# Side-chain swaps in an antibody Fv modelled against an Actinocorallia carrier domain

The binder covered a largely helical surface of a carrier domain-containing protein from Actinocorallia, where small aliphatic side chains lay among polar and charged ones. All structures and binding effects described here came from computation rather than measurement.

Target sequence: MSSSESRSAARALIENSVDLAAVVDRLSDDDDLAFGGVDSGEIVRVGLRCEDVLGRPLTGDELAGLTSVRAVADLLEGAR

Starting Fv: VH: EVQLVQSGPELKKPGASVKVSCKASGYDFTKSEINWVRQAPGQGLEWMGWIFVAISKPTYADDFKGRFVFSLDTSVSTAYLQISSLKAEDTAVYYCEREHHRDNWGQGTLVTVSS VL: DIQVTQSPSSLSASVGDRVTITCITSTDVFNLVNWYQQKPGKVPKLLISGANTLRPGVPSRFSGSGSGTDFTLTISSLQPEDVATYYCLQAFRKPYTFGQGTKVEIK

Folding the sequences together gives this model.
Amino acid sequence: MSSSESRSAARALIENSVDLAAVVDRLSDDDDLAFGGVDSGEIVRVGLRCEDVLGRPLTGDELAGLTSVRAVADLLEGAR
Amino acid sequence: EVQLVQSGPELKKPGASVKVSCKASGYDFTKSEINWVRQAPGQGLEWMGWIFVAISKPTYADDFKGRFVFSLDTSVSTAYLQISSLKAEDTAVYYCEREHHRDNWGQGTLVTVSS
Amino acid sequence: DIQVTQSPSSLSASVGDRVTITCITSTDVFNLVNWYQQKPGKVPKLLISGANTLRPGVPSRFSGSGSGTDFTLTISSLQPEDVATYYCLQAFRKPYTFGQGTKVEIK
């Protein structure tokens, strides 16, 4: 149950991690990032930016769980 | 076109404070990640930390925890660097820089701290 | 923190020479290395991102290579306008780390 602030932050973070930001505009909060056109290298960058925001490494489960805007937003909620 | 325009040079005495501004234009500032970079005279580039505008979250490199504060005014698309209790070794050019695959630098702000 | 060691600290070469500058990182940075050019009195300019991706408008004589911990910036034929200090940056994990810089001069 992420706030609208966390979902906006998640979208900004993902947009900043991909070559083509327009890909993110087409995603709903629950769309799978990979199926929506975010490649595996870009998803790794998303994870790295999440670590930067949280100030800690992600667990393997957290990294594997970065599959949607909502998943990223839920993770970022712990930062604020 | 993306621009980062910084405030003008500052001459300060030790113990004073300074606030450097970095005004962004040409993109959605609320999605910004802004880095701050220092360059002392004749020296290399030094990463100071960053601020994630979407959540107003600053993070500082270890050497810059304490007297250095990053802040925002989103109503004017501006990031700020404030340095308190200025020391002579704070004399440097301070840059703001937009992170990501499209790297944009402010023009730099010279802060001179001298007795 | 990830350490970045850049070499050489300075070099002097003739117009037309091939110039190489090396950065070594203390850990694998997954090719998240940027190269910057800073001409005297100017702001840094991004030349290469992701170890080997040339930025638009940068002359093709510049190239980047490497992987893991070892990265190289190459100028295939040095030109007078290439007089500058060059910096690598690991952009893998914050805090980001610049190399110490390499000052390139024409002799």

Numbering is sequential along each chain rather than by an antibody scheme. Binder residues are marked heavy or light, and all others belong to the target. Each variant was built on and compared with the baseline, the best design at that point.

## 1. Heavy K31R + heavy H100T

All told, this variant was predicted to bind about as well as the baseline and was not kept. In CDR-H1, heavy Arg31 retained the lysine's salt bridge to target Glu15 and added one to Asp25, but lost a backbone hydrogen bond to Asn16. In CDR-H3, heavy Thr100 gave up the histidine's packing and hydrogen bond with Asn16. Gains and losses may have cancelled.

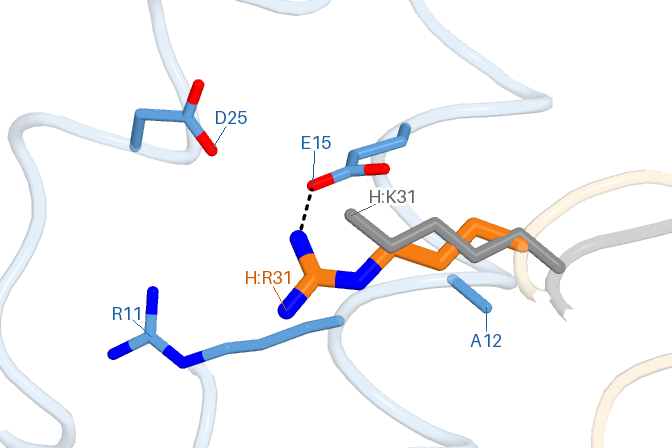
Heavy K31R near target Ala12, Glu15 and Asp25, with the old side chain gray, the new one orange and target residues blue. These views use one predicted model apiece and draw its polar contacts as dashes; a bond that most other predictions lack is treated as absent in the text.

## 2. Heavy F52G

Under this swap, the modelled interaction was disfavoured. Heavy Phe52 in CDR-H2 had rested against target Ala9, Ala12, Leu13 and Val53. Glycine gave no reliable pose, plausibly because it left that hydrophobic patch uncovered.

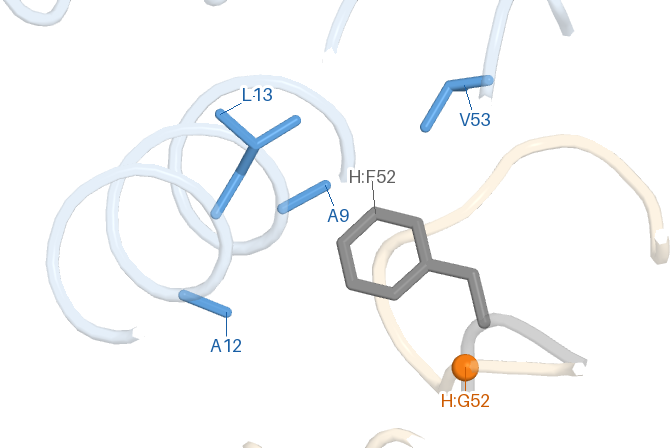
Heavy F52G laid onto the baseline pose, with target Ala9, Ala12, Leu13 and Val53.

## 3. Heavy K31R + light K94S

Predicted affinity was much higher, and both swaps entered the baseline. Heavy Arg31 kept the Glu15 salt bridge, though not the lysine's other contacts. Light Lys94 in CDR-L3 had paired with target Asp52 while lying near the like-charged Arg49, whereas serine only grazed Asp52. Heavy Trp50 gained contact with Arg49 and a hydrogen bond to Asp52, and heavy Thr59 also met Asp52, while light Arg93 lost its Glu51 salt bridge. Relief of repulsion may have helped, but neither swap was tested alone.

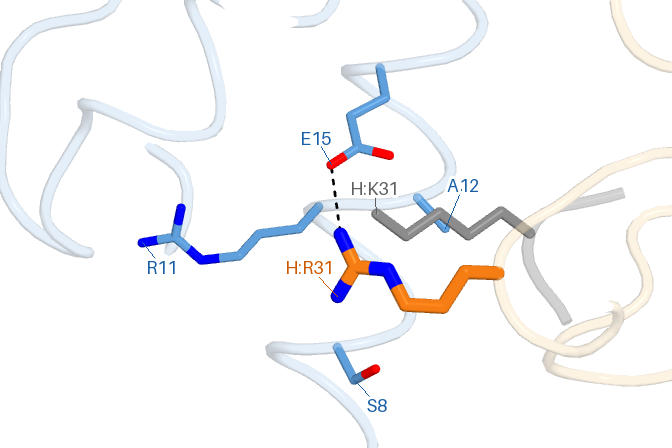
Heavy K31R with target Arg11, Ala12 and Glu15.

## 4. Heavy E33Q + heavy A54V

Applied to the baseline, this pair strongly disfavoured predicted binding and left the pose uncertain. Heavy Glu33 in CDR-H1 had formed a salt bridge with target Arg49, which neutral glutamine cannot do. Heavy Ala54 in CDR-H2 had sat against Ala9, where a branched valine might be crowded. Either could have been responsible.

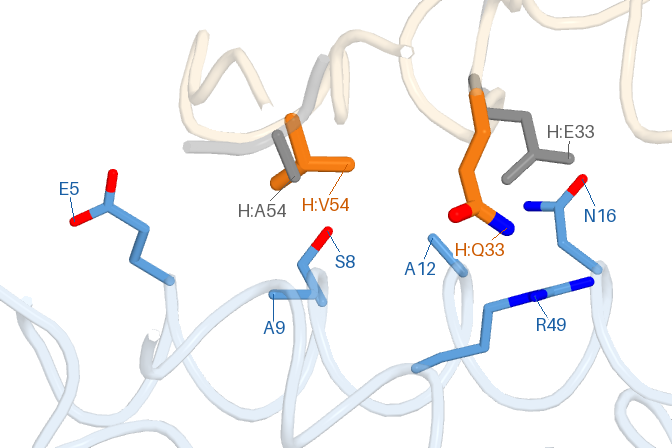
Heavy E33Q + heavy A54V with target Ala9 and Arg49.

## 5. Light F92K + light R93M

Overall, the variant was computed to bind much more weakly. In CDR-L3, light Phe92 had covered target Val44 and Leu48, and light Arg93 had also leaned on Leu48. The lysine merely brushed Leu48, and the methionine Asp52. Lost nonpolar packing, here and elsewhere, probably outweighed new heavy-chain contacts with Asn16, Ser17 and Asp25.

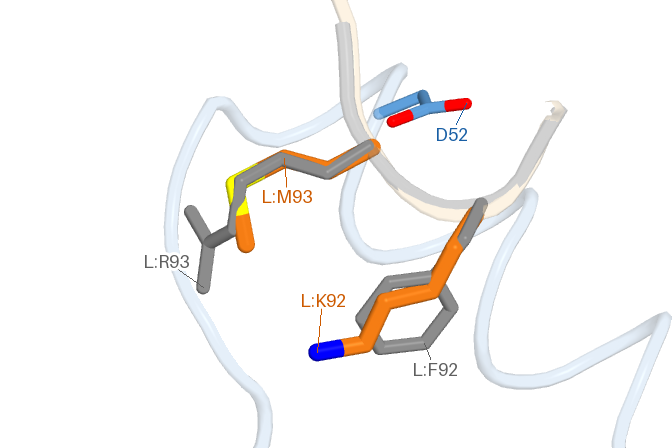
Light F92K + light R93M near target Asp52, with the old binder laid onto the new pose.

## 6. Heavy S32A + heavy A54K

With these swaps, the predicted interaction was disfavoured. Heavy residue 32 in CDR-H1 made only glancing contact with target Asn16 before and after. Heavy Lys54 kept the alanine's contact with Ala9 and added packing and a hydrogen bond at Ser8, while heavy Arg31 reached Asp25. These added contacts did not explain the decline.

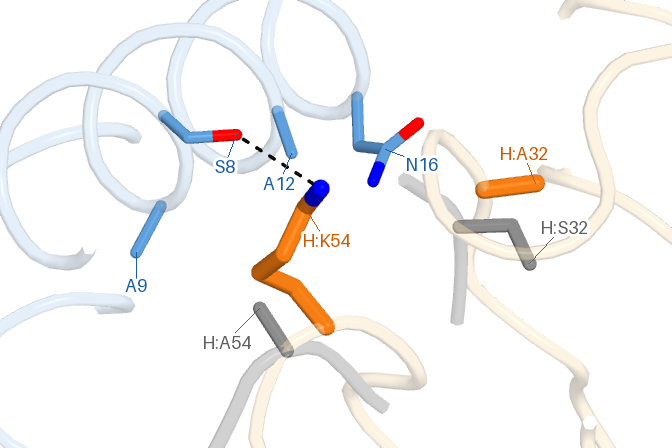
Heavy S32A + heavy A54K with target Ser8, Ala9 and Asn16.

## 7. Heavy H101P

Affinity appeared lower in the prediction. Heavy His101 in CDR-H3 had lain against target Asn16, whereas proline scarcely reached Ala21. Heavy Arg31 and heavy His100 gained hydrogen bonds with Asn16, but heavy Glu99 lost contact with it and heavy Trp50 lost its bond to Asp52. Proline's constrained backbone may have reshaped the loop.

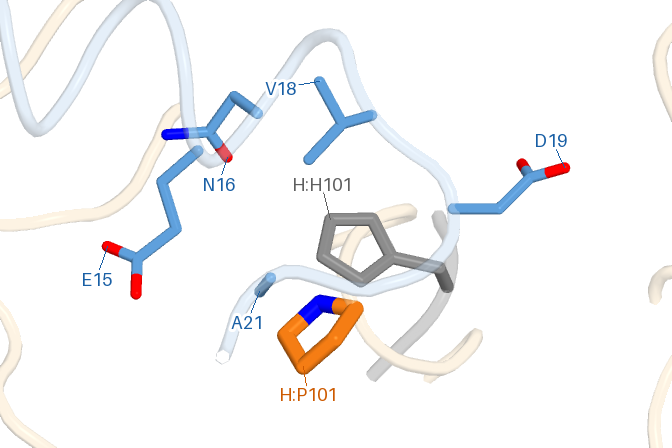
Heavy H101P with target Asn16 and Ala21.

## 8. Heavy E33A + heavy F52K

Together, these swaps strongly disfavoured modelled binding, and no dependable pose emerged. Alanine removed the charge that had paired heavy Glu33 with target Arg49, and lysine replaced the heavy Phe52 ring with a charge ill-suited to the patch around Leu13 and Val53. Their effects could not be separated.

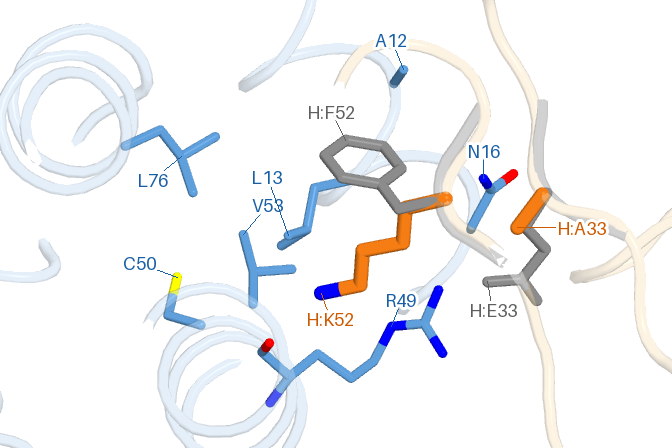
Heavy E33A + heavy F52K laid onto the baseline pose, with target Leu13, Arg49 and Val53.

## 9. Heavy R31S + heavy T59S

On balance, the variant was expected to bind much more weakly, and its placement was uncertain. Serine could not reproduce the salt bridge from heavy Arg31 to target Glu15. In CDR-H2, it also lacked the methyl group of heavy Thr59, which had rested against Asp52. Either loss may have mattered.

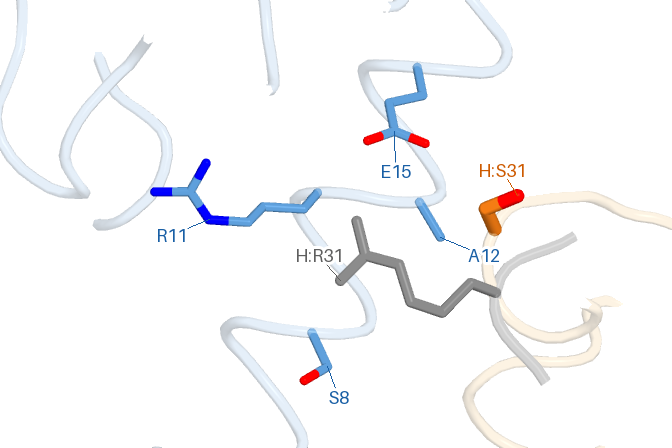
Heavy R31S with target Arg11, Ala12 and Glu15.

## 10. Light T53N + light S94G

Under this pair, the computed interaction was strongly disfavoured, with no trustworthy pose. Light Thr53 in CDR-L2 had only skimmed target Asp19, as light Ser94 had Asp52. Such slight contacts did not account for the result, although glycine might have loosened CDR-L3.

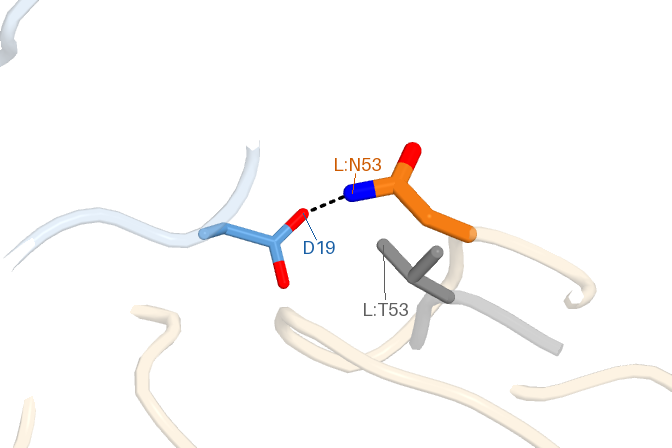
Light T53N with target Asp19.

## 11. Light Y96F

Relative to the baseline, predicted affinity was much lower, and the pose was unresolved. Light Tyr96 in CDR-L3 had hydrogen-bonded to target Arg49. Phenylalanine lacks only the hydroxyl, which suggested that this group was an important partner for the arginine.

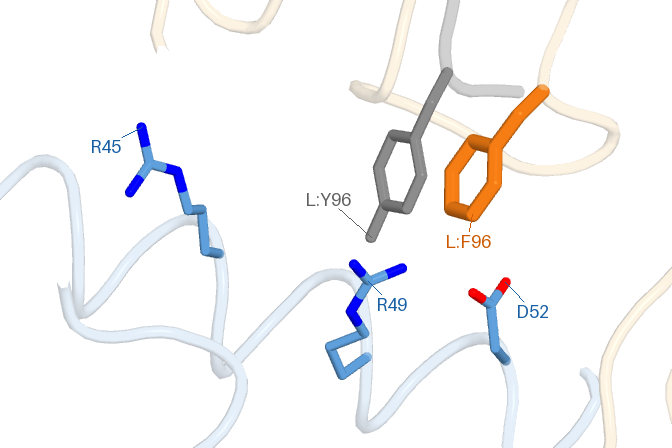
Light Y96F with target Arg45, Arg49 and Asp52.

## 12. Heavy F52Y

This swap strongly disfavoured predicted binding and yielded no reliable pose. Tyrosine preserved the ring that had contacted target Ala9, Ala12, Leu13 and Val53, but added a hydroxyl. The nonpolar patch may have offered that group neither room nor a hydrogen-bonding partner.

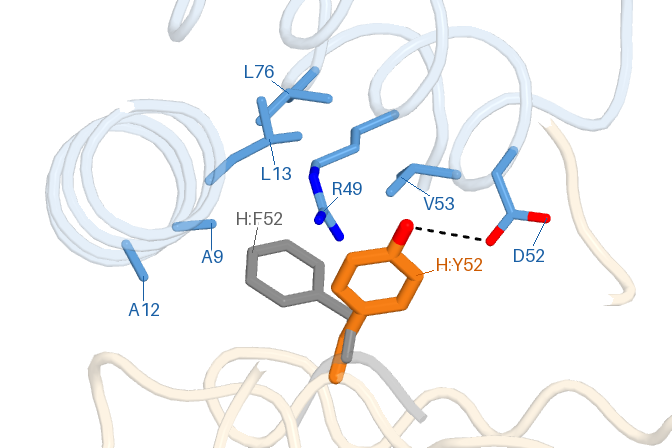
Heavy F52Y with target Ala9, Ala12, Leu13 and Val53.

## 13. Heavy I55D

All told, the variant was modelled as binding much more weakly and could not be placed with confidence. Heavy Ile55 in CDR-H2 had nestled against target Met1 and Val53. Aspartate probably fared poorly because shielding a carboxylate from water beside nonpolar residues is costly.

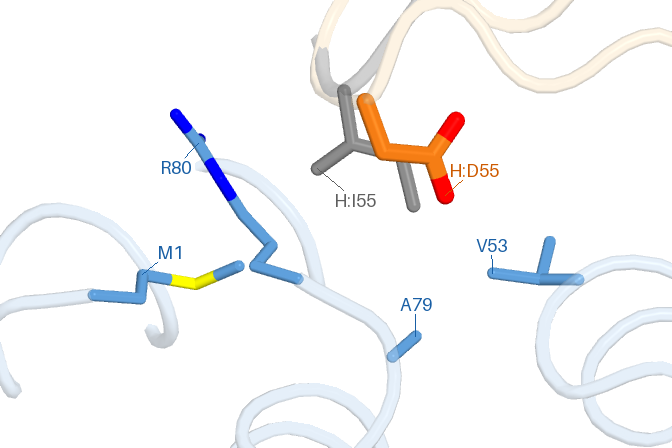
Heavy I55D laid onto the baseline pose, with target Met1 and Val53.

## 14. Heavy R102E + light R55L

With this pair, the expected interaction was disfavoured. Heavy Arg102 in CDR-H3 had formed a salt bridge with target Glu15, and light Arg55 in CDR-L2 had lightly touched Asp19. Neither replacement held a stable contact, though heavy Arg31 regained a backbone hydrogen bond to Asn16. Removing positive charge near these acidic residues was a likely cause.

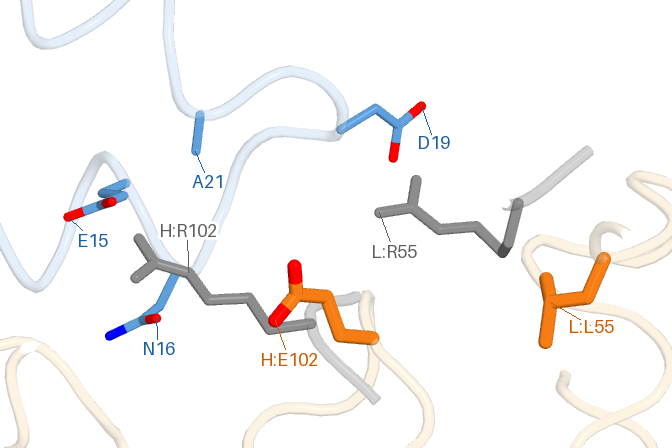
Heavy R102E + light R55L with target Glu15 and Asp19.

## 15. Heavy S32G + heavy F52V

Computed affinity was far lower, and the pose was doubtful. Heavy Ser32 had made little contact with target Asn16, while heavy Phe52 had spanned the hydrophobic patch. Valine may have been too short to cover it, although a contribution from the flexible glycine could not be excluded.

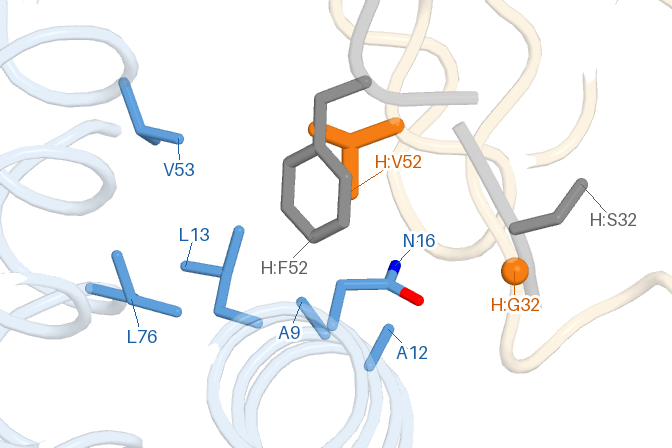
Heavy S32G + heavy F52V with target Leu13, Asn16 and Val53.

## 16. Light S49V + light Y96P

Applied together, these swaps strongly disfavoured predicted binding and gave no credible pose. Light Ser49, a framework residue, had hydrogen-bonded to target Asp19, and light Tyr96 to Arg49. Both replacements lacked a hydroxyl, so the result was consistent with light Y96F without isolating either position.

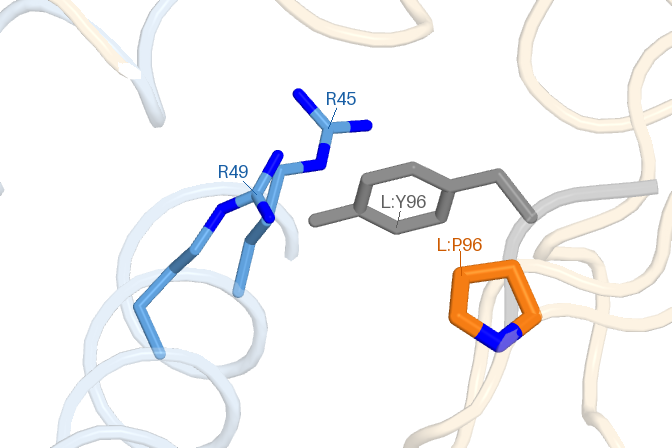
Light Y96P with target Arg45 and Arg49.

## 17. Heavy E99H + light F92W

Overall, the variant was predicted to bind much more weakly. Heavy His99 in CDR-H3 kept the glutamate's contact with target Asn16 and added a hydrogen bond to its backbone. Light Trp92 met Val44 and Leu48, as phenylalanine had. Elsewhere, salt bridges formed to Asp25 and Glu51, while heavy-chain packing against Asn16, Asp52 and Val53 was lost. The larger rings may have shifted the fit, but the contacts did not clearly explain so large a decline.

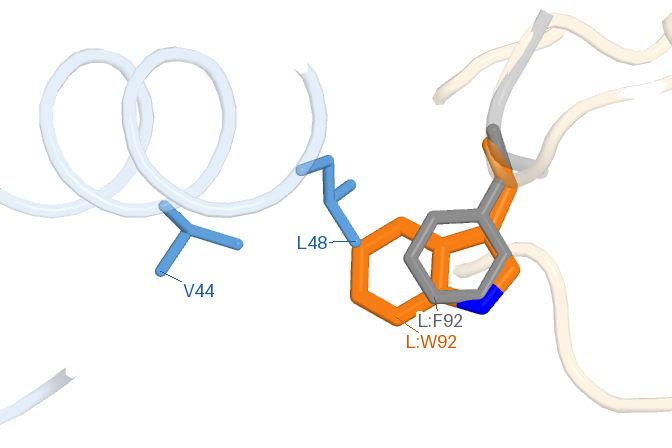
Light F92W with target Val44 and Leu48, the old binder laid onto the new pose.

## 18. Heavy I55L

Under this swap, the modelled interaction was strongly favoured, and the variant became the baseline. Heavy Leu55 lay against target Ala9 instead of Met1 and Val53. Heavy Arg31 recovered its backbone hydrogen bond to Asn16, and heavy Lys57 exchanged a hydrogen bond to the Val53 backbone for contact with Ala79. Leucine stays nonpolar but branches farther from the backbone, which may have let CDR-H2 settle more closely.

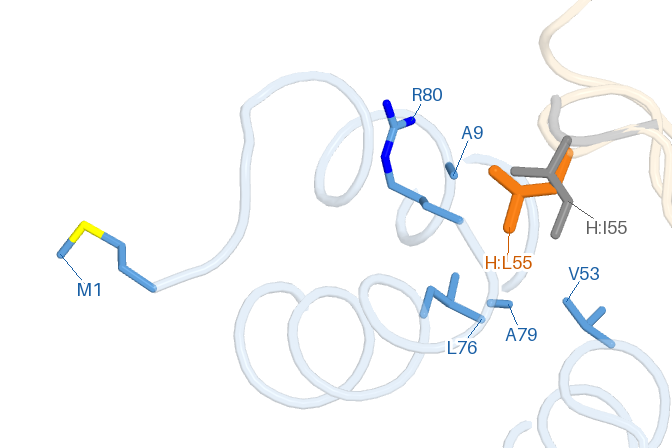
Heavy I55L with target Met1, Ala9 and Val53.

## The final design and the target's preferences

The best design carried heavy K31R + heavy I55L + light K94S. It was predicted to bind far better than the starting Fv, with a confidently modelled interface.

Final Fv: VH: EVQLVQSGPELKKPGASVKVSCKASGYDFTRSEINWVRQAPGQGLEWMGWIFVALSKPTYADDFKGRFVFSLDTSVSTAYLQISSLKAEDTAVYYCEREHHRDNWGQGTLVTVSS VL: DIQVTQSPSSLSASVGDRVTITCITSTDVFNLVNWYQQKPGKVPKLLISGANTLRPGVPSRFSGSGSGTDFTLTISSLQPEDVATYYCLQAFRSPYTFGQGTKVEIK

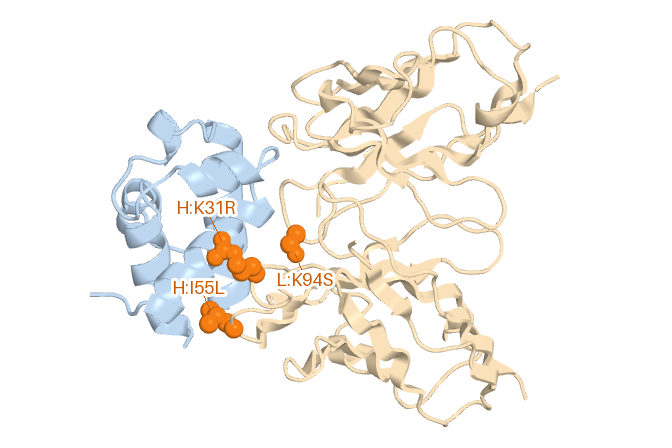
The final complex, with the target pale blue, the binder pale orange and side chains that differ from the start as orange spheres.

The predictions favoured nonpolar cover for the patch formed by target Ala9, Ala12, Leu13 and Val53, with phenylalanine at heavy 52 and leucine at heavy 55. They also favoured the light Tyr96 hydroxyl, which in the final model reached target Arg45 and Arg49. Single swaps supported these preferences and that for histidine over proline at heavy 101.

Paired swaps suggested, less firmly, keeping arginines at heavy 31 and 102 opposite target Glu15, glutamate at heavy 33 opposite Arg49, alanine at heavy 54 beside Ala9, and phenylalanine at light 92 over Val44 and Leu48. The best models had serine at light 94, with heavy Trp50 and heavy Thr59 engaging target Asp52.

The predictions argued against shrinking heavy Phe52 or making it polar, placing an acid at heavy 55 and removing the light Tyr96 hydroxyl, and more tentatively against lysine at light 94 beside target Arg49. Extra polar contacts did not by themselves signal better predicted binding, since a salt bridge to target Asp25 appeared only in variants that were not kept.